# Designing an antibody against a DUF1488 family protein

The target is a DUF1488 family protein from Gammaproteobacteria: MEEWTFDYDDHEYKINPRSIEFVGACNGNRYVFRVLASTLNDFFETADDRESAIDNYLENMDDIHRAAESVAAENEENEDSPHFYIEAEDLAEFC

The starting antibody Fv, numbered sequentially along each chain: VH: EVQLVQSGAEVKKPGESLKISCKGSGYKFALYAIGWVRQMPGKGLEWMGIIRPIRSNTRYSPSFQGQVTISADKSISTAYLQWSSLKASDTAMYYCARAVGSRPRLRFWGQGTLVTVSS VL: DIQMTQSPSSLSASVGDRVTITCRASQSISKWLNWYQQKPGKAPKLLIYAASKLQSGVPSRFSGSGSGTDFTLTISSLQPEDFATYYCQQSYDPYLTFGQGTKVEVK

Backbone model:
Amino acid sequence: MEEWTFDYDDHEYKINPRSIEFVGACNGNRYVFRVLASTLNDFFETADDRESAIDNYLENMDDIHRAAESVAAENEENEDSPHFYIEAEDLAEFC
Amino acid sequence: EVQLVQSGAEVKKPGESLKISCKGSGYKFALYAIGWVRQMPGKGLEWMGIIRPIRSNTRYSPSFQGQVTISADKSISTAYLQWSSLKASDTAMYYCARAVGSRPRLRFWGQGTLVTVSS
Amino acid sequence: DIQMTQSPSSLSASVGDRVTITCRASQSISKWLNWYQQKPGKAPKLLIYAASKLQSGVPSRFSGSGSGTDFTLTISSLQPEDFATYYCQQSYDPYLTFGQGTKVEVK
Repeated sequence: MEEWTFDYDDHEYKINPRSIEFVGACNGNRYVFRVLASTLNDFFETADDRESAIDNYLENMDDIHRAAESVAAENEENEDSPHFYIEAEDLAEFC
Repeated sequence: EVQLVQSGAEVKKPGESLKISCKGSGYKFALYAIGWVRQMPGKGLEWMGIIRPIRSNTRYSPSFQGQVTISADKSISTAYLQWSSLKASDTAMYYCARAVGSRPRLRFWGQGTLVTVSS
Repeated sequence: DIQMTQSPSSLSASVGDRVTITCRASQSISKWLNWYQQKPGKAPKLLIYAASKLQSGVPSRFSGSGSGTDFTLTISSLQPEDFATYYCQQSYDPYLTFGQGTKVEVK
């Protein structure tokens, strides 16, 4: 069984596109996950702004990390960062 | 517009089975959890359980585990609450509600289904 | 199982009054508390989530506060449409529980 770790503070709000990027580690490797701000805000039914996206991530972080593990188990990483994308369907399993 | 439309009122006798429905529209049904809430006559709200339709993951309140079955059919955007053998104490209003987030809040509610179980 | 206890069970108030309803959890639930309003014959309506966040479309006279075990719903100036029963609900653990309700009646 692969073991993933995610640090609570290892995330960043990005523009172009508006998104939250966060980092998980597995087998000595670091991987960047991206979820769009609009995906977070639409899924959690909040205003579509930066503050809401950050709040949505922080308030649901444990389950978003579970979604990230699932995405990584089911997909190959991209060559360049971000290595994995989180979509609404991935959130729907855990959130 | 998000709507949850529940099946109509039911009058049943003890021992009978029942399956009531909650049909969602105006959103991608598979993406959002559906919870069930009981309200006995003149009483407060009681959480029964939840289903996440995308993979049919269910979780029941301990008081309702083994007492009811929660299910969903994504192809027709419908969640269900089911009893195999009704009791008079099952007389209540039953609401479905769409849950949001890991810390669920119940933003959208069905209109309720009144279930009356009497001898 | 997290028990939620509301106070008072009922109260009488007049239009314009400031109304305060409290909710106590049997253990810390951080800020994971929601408030609902229910009128007779109707489904509940979400007012406040995460202790203090106002749901879209809810009048600003409603506010919530608290964290840990003690939470408060305040209606700053009661309106005729605010006579209803109010419920708190914790969402801290997967076994959501509601308070027993507080009925706000016309005086």

All structures and outcomes here are computed rather than measured, and real binding may differ.

## 1. Heavy-chain Tyr32→Val

Tyr32, in CDR-H1, hydrogen-bonds to the backbone of target Asp42 and Phe43 and rests against Phe43. Which way does binding move with valine here?

Nowhere much: predicted binding stays about level, and the starting design is kept. Valine makes no lasting contact with the target, so the contacts do not explain why it is tolerated.

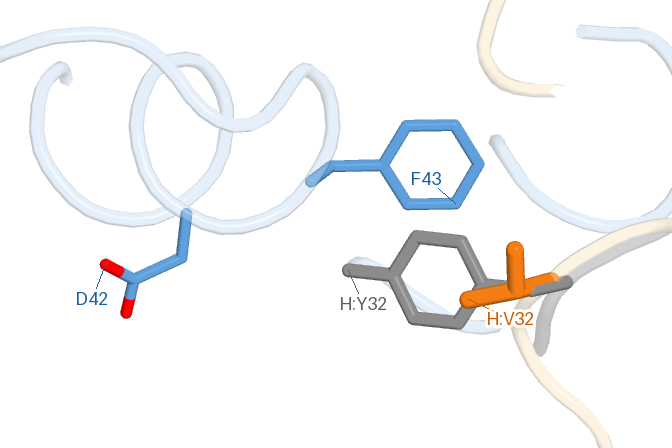
Heavy-chain Tyr32→Val beside target Asp42 and Phe43, with the old side chain gray, the new one orange and target residues blue. The close-ups each come from a single predicted structure, whose polar contacts are dashed; the text follows the consensus of the predictions, so the two can differ.

## 2. Heavy-chain Arg55→Ser

Arg55, in CDR-H2, forms salt bridges with target Glu74 and Glu93 and packs against Glu93. Does serine raise, lower or preserve binding?

It roughly preserves modelled binding, and arginine stays. Serine only grazes Glu93. Arginine's bridges may bring little net gain, since pairing charges costs them some of their surrounding water.

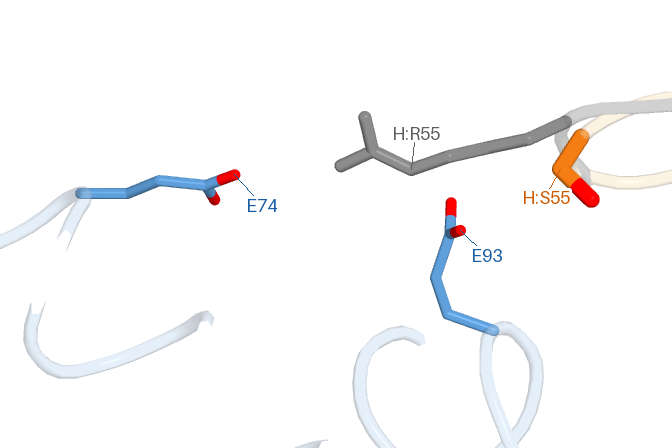
Heavy-chain Arg55→Ser with target Glu74 and Glu93.

## 3. Heavy-chain Tyr32→Phe

Phenylalanine has tyrosine's ring but lacks the hydroxyl that can bond to the target backbone at Asp42 and Phe43. How does this change affect affinity?

It is predicted to lower it, and is dropped. The ring still meets target Phe43, but both hydrogen bonds disappear, as does a salt bridge from light-chain Lys53 to target Asp55. Valine also lost those hydrogen bonds, so they cannot be the whole explanation.

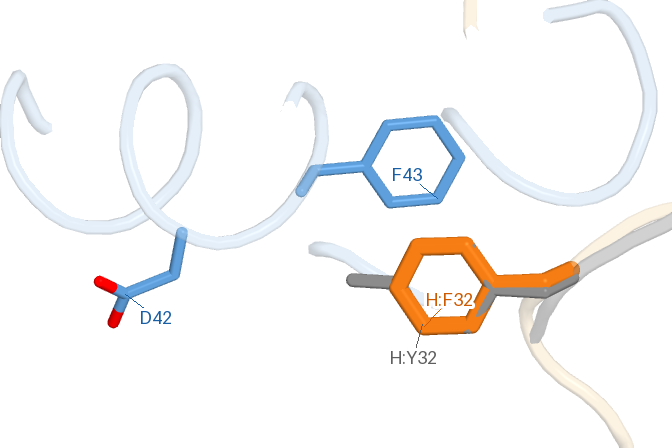
Heavy-chain Tyr32→Phe with target Asp42 and Phe43.

## 4. Heavy-chain Arg55→Lys/Arg98→Lys

Arg55 pairs with target Glu74 and Glu93, while Arg98, in CDR-H3, pairs with Glu45 in a target loop. Do two lysines reduce affinity?

No, predicted affinity rises greatly, and this variant becomes the best design so far. The lysines keep all these salt bridges, and heavy-chain Arg107 now packs against Glu45. Lysine's smaller charged tip may fit these acidic sites better, though neither change can be credited alone.

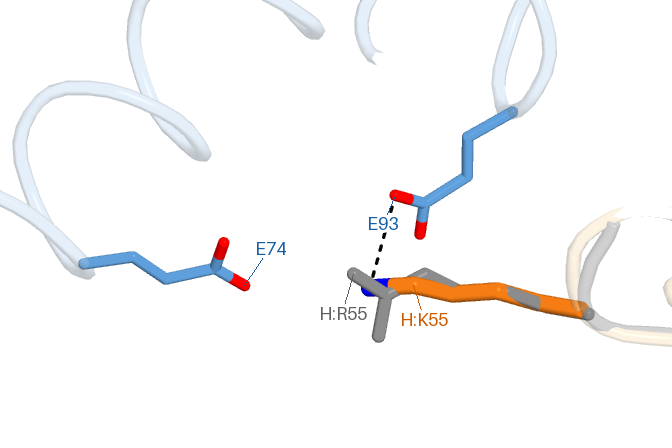
Heavy-chain Arg55→Lys with target Glu74 and Glu93.

## 5. Heavy-chain Ala30→Lys

Ala30, in CDR-H1, just brushes target Ala92. In which direction does lysine take binding?

In neither: computed binding matches the best design so far, and alanine stays. Lys30 lies against target Glu89 and forms a salt bridge with it, and heavy-chain Ile54 also gains packing there. The new charge pair may barely repay the cost of immobilizing a flexible side chain.

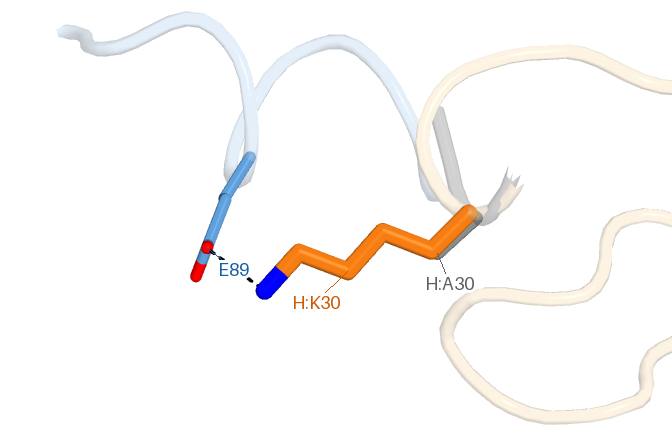
Heavy-chain Ala30→Lys with target Glu89.

## 6. Heavy-chain Arg103→His

Arg103, in CDR-H3, makes only glancing contact with target Glu59 and Asn60. Will histidine strengthen, weaken or maintain binding?

It strengthens predicted binding, giving a new best design so far. Histidine touches the same residues just as lightly, so the contacts offer no clear reason. Perhaps a compact side chain is easier to accommodate than a long one with no firm partner.

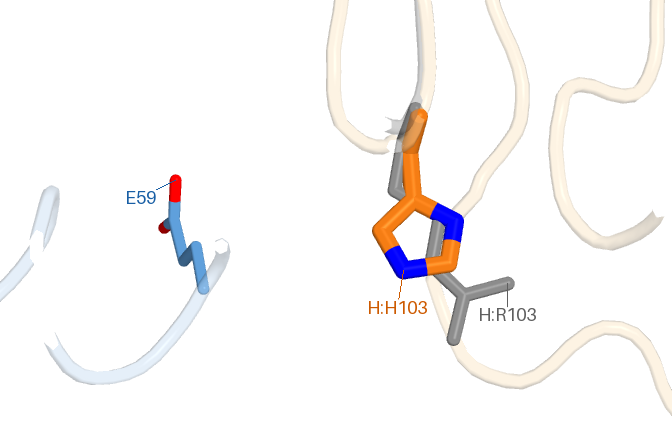
Heavy-chain Arg103→His with target Glu59.

## 7. Heavy-chain Leu31→Tyr

Leu31, in CDR-H1, sits against Ala88, Glu89 and Ala92 on a target helix. What does tyrosine do to affinity?

It leaves expected affinity about unchanged, so leucine stays. Tyrosine covers the same residues. Small alanines leave a shallow nonpolar patch that apparently accepts either a branched chain or a ring.

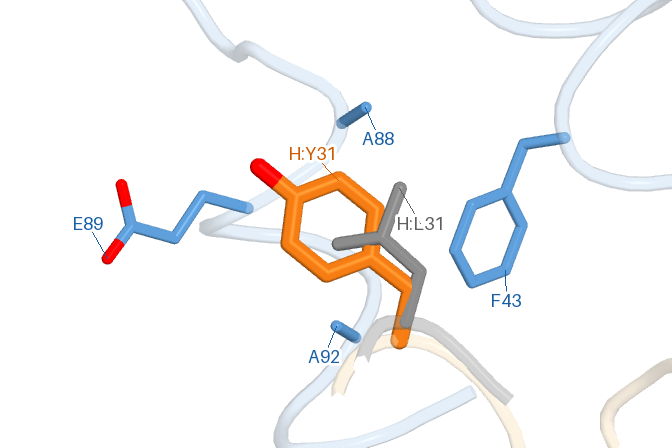
Heavy-chain Leu31→Tyr with target Phe43, Ala88, Glu89 and Ala92.

## 8. Heavy-chain Ser102→Thr

Ser102, in CDR-H3, nestles against target Asn60 and Asp63, hydrogen-bonding to both, with another bond from its backbone to Asn60. Does threonine weaken binding?

Yes, predicted binding falls sharply, and serine stays. Threonine keeps the packing and the bonds to Asn60 but loses the bond to Asp63. Its extra methyl group probably keeps the hydroxyl from lining up in a tight site.

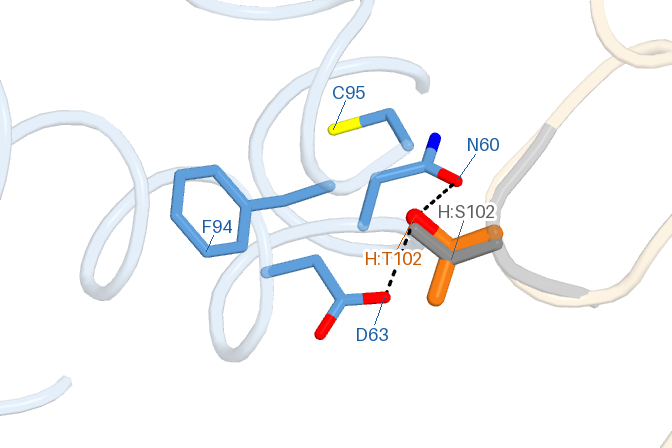
Heavy-chain Ser102→Thr with target Asn60, Asp63, Phe94 and Cys95.

## 9. Heavy-chain Arg52→Val

Arg52, in CDR-H2, lies against target Phe94 and hydrogen-bonds to the backbone of Cys95. Where does binding go with valine?

Steeply downward in the prediction, so the change is discarded. Valine only skims target Ala92. Heavy-chain Ile54 also loses its packing on Ala92 and Glu93, and heavy-chain Lys55 its bridge to Glu74. Arginine's reach and polar tip seem to anchor the whole loop.

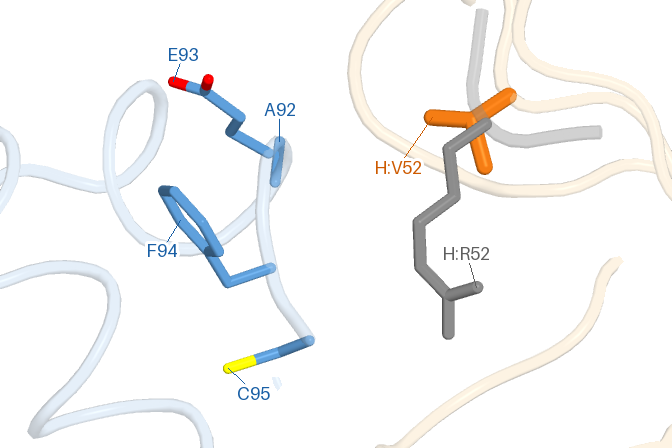
Heavy-chain Arg52→Val with target Ala92, Glu93, Phe94 and Cys95.

## 10. Heavy-chain Lys98→Phe

Lys98 forms a salt bridge with target Glu45. Does phenylalanine raise, lower or preserve binding?

It lowers modelled binding, and lysine stays. The ring finds no stable contact with the target, and heavy-chain Arg107 no longer packs against Glu45. That glutamate likely needs a positive partner here.

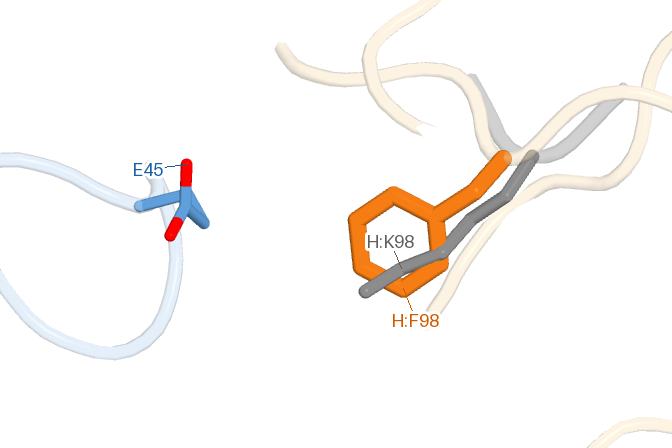
Heavy-chain Lys98→Phe with target Glu45.

## 11. Heavy-chain Leu31→Asp/Tyr32→His

Leu31 covers target Ala88, Glu89 and Ala92. Tyr32 bonds to the backbone of target Asp42 and Phe43 and packs against Phe43 and Glu45. How does replacing both alter affinity?

It is expected to lower it, and neither change is kept. Asp31 retains only Ala92, and His32 only the packing on Phe43. Aspartate near target Glu89 may be repelled, and histidine may be too short to reach the backbone, but their effects cannot be separated.

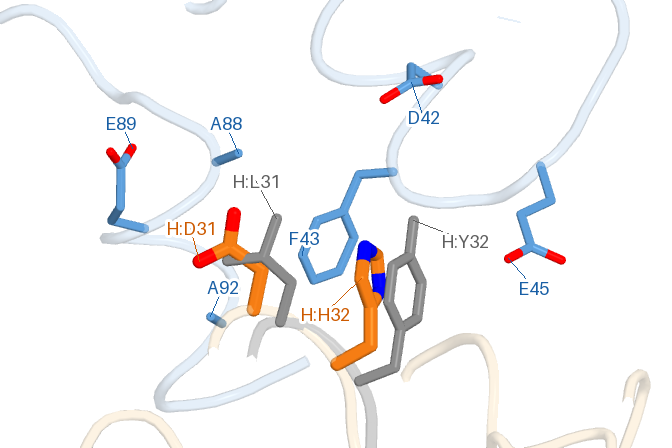
Heavy-chain Leu31→Asp/Tyr32→His with target Asp42, Phe43, Glu45, Ala88, Glu89 and Ala92.

## 12. Heavy-chain Leu31→Pro

Leu31 again starts out against target Ala88, Glu89 and Ala92. Does proline reduce affinity?

Yes, computed affinity drops greatly, and leucine stays. Proline scarcely reaches target Phe43 and Ala92. Heavy-chain Tyr32 loses both bonds to the target backbone, and heavy-chain Arg52 loses its packing on Phe94. Proline's constrained backbone probably reshapes CDR-H1 and disturbs its neighbours.

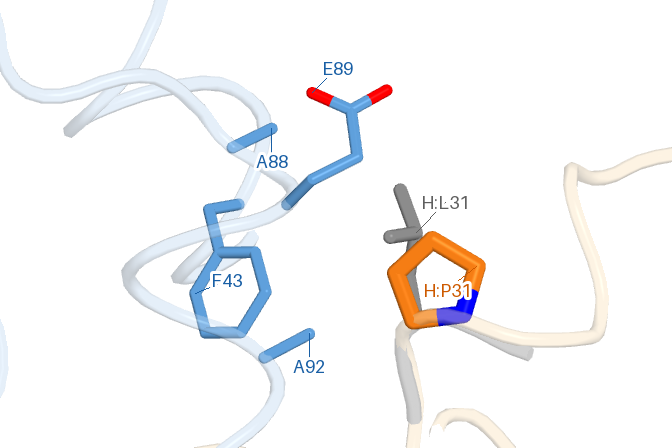
Heavy-chain Leu31→Pro with target Phe43, Ala88, Glu89 and Ala92.

## 13. Heavy-chain Lys55→Trp

Lys55 bridges target Glu74 and Glu93 and packs against the latter. Which way does tryptophan move binding?

Far downward in the model, so lysine stays. Tryptophan touches and hydrogen-bonds to Glu93, but both salt bridges vanish and heavy-chain Arg52 comes off target Phe94. Since uncharged serine was tolerated in place of arginine, bulk is a likelier cause than lost charge alone.

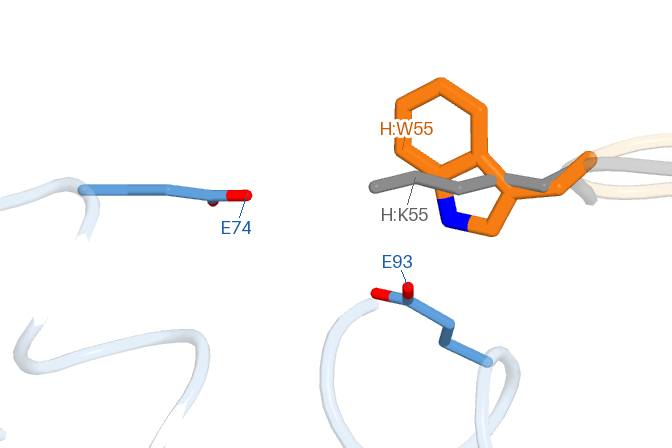
Heavy-chain Lys55→Trp with target Glu74 and Glu93.

## 14. Heavy-chain Arg105→Lys

Arg105, in CDR-H3, hydrogen-bonds to the backbone of target Phe44. Does lysine strengthen, weaken or maintain binding?

It strengthens predicted binding, and this variant becomes the best design so far. Yet lysine has no persistent target contact. Heavy-chain Val100 and Arg107 also stop packing against target Glu45, and heavy-chain Ser102 against Asp63. The contacts do not account for the gain.

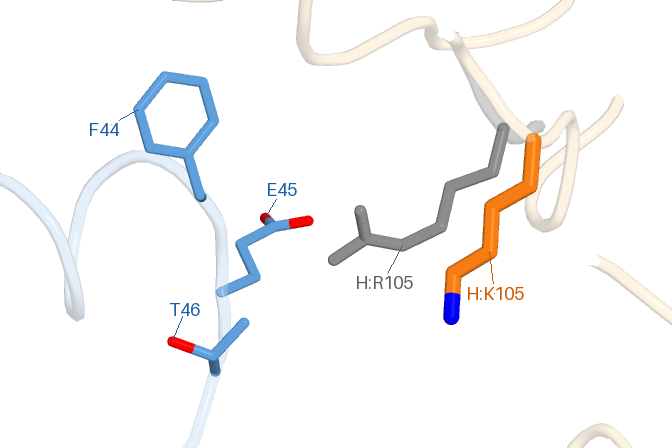
Heavy-chain Arg105→Lys with target Phe44, Glu45 and Thr46.

## 15. Heavy-chain Tyr32→Leu

Tyr32 still bonds to the backbone of target Asp42 and Phe43 and leans on Phe43. What does leucine do to affinity?

It lowers predicted affinity, and tyrosine stays. Leucine makes no lasting target contact. Elsewhere, heavy-chain Tyr27 gains a hydrogen bond to target Asp42, heavy-chain Lys28 a salt bridge to Glu89, and heavy-chain Lys98 packing on Glu45, apparently without compensating. Why valine was tolerated in the starting design remains unclear.

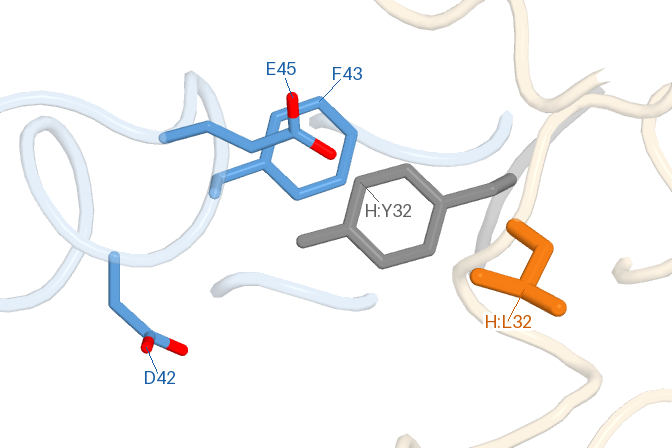
Heavy-chain Tyr32→Leu with target Asp42, Phe43 and Glu45.

## What this target wants from a binder

The best design overall carries heavy-chain Arg55→Lys/Arg98→Lys/Arg103→His/Arg105→Lys and is predicted to bind far better than the start: VH: EVQLVQSGAEVKKPGESLKISCKGSGYKFALYAIGWVRQMPGKGLEWMGIIRPIKSNTRYSPSFQGQVTISADKSISTAYLQWSSLKASDTAMYYCAKAVGSHPKLRFWGQGTLVTVSS VL: DIQMTQSPSSLSASVGDRVTITCRASQSISKWLNWYQQKPGKAPKLLIYAASKLQSGVPSRFSGSGSGTDFTLTISSLQPEDFATYYCQQSYDPYLTFGQGTKVEVK

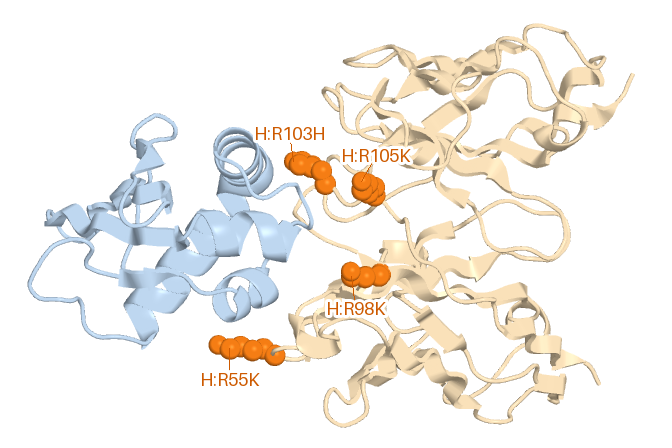
The final complex, with the target pale blue, the binder pale orange and the side chains that differ from the start as orange spheres.

The predictions favor positive charges facing this acidic surface: heavy-chain Lys55 at target Glu74 and Glu93, and heavy-chain Lys98 at Glu45. They also favor histidine at heavy-chain 103, which bonds to the backbone of target Glu59 in the final model, and, for unclear reasons, lysine at heavy-chain 105.

The predicted anchors are heavy-chain Arg52, long enough to reach target Phe94 and Cys95, and heavy-chain Ser102, small enough to bond to both Asn60 and Asp63. Heavy-chain 31 suits leucine or tyrosine over the target's alanines. At heavy-chain 32, nothing tried beats tyrosine against target Asp42 and Phe43.

Other modelled contacts go untested: heavy-chain Ile54 on target Glu89, Ala92 and Glu93, heavy-chain Val100 on Phe44, and light-chain Lys31 and Trp32 at Glu59.

In the heavy chain, the predictions argue against proline at 31, phenylalanine or leucine at 32, the Asp31/His32 pair, valine at 52, bulky rings at 55 or 98, and even one extra methyl group at 102. They reward additional contacts less reliably than careful substitutions that leave the anchors in place.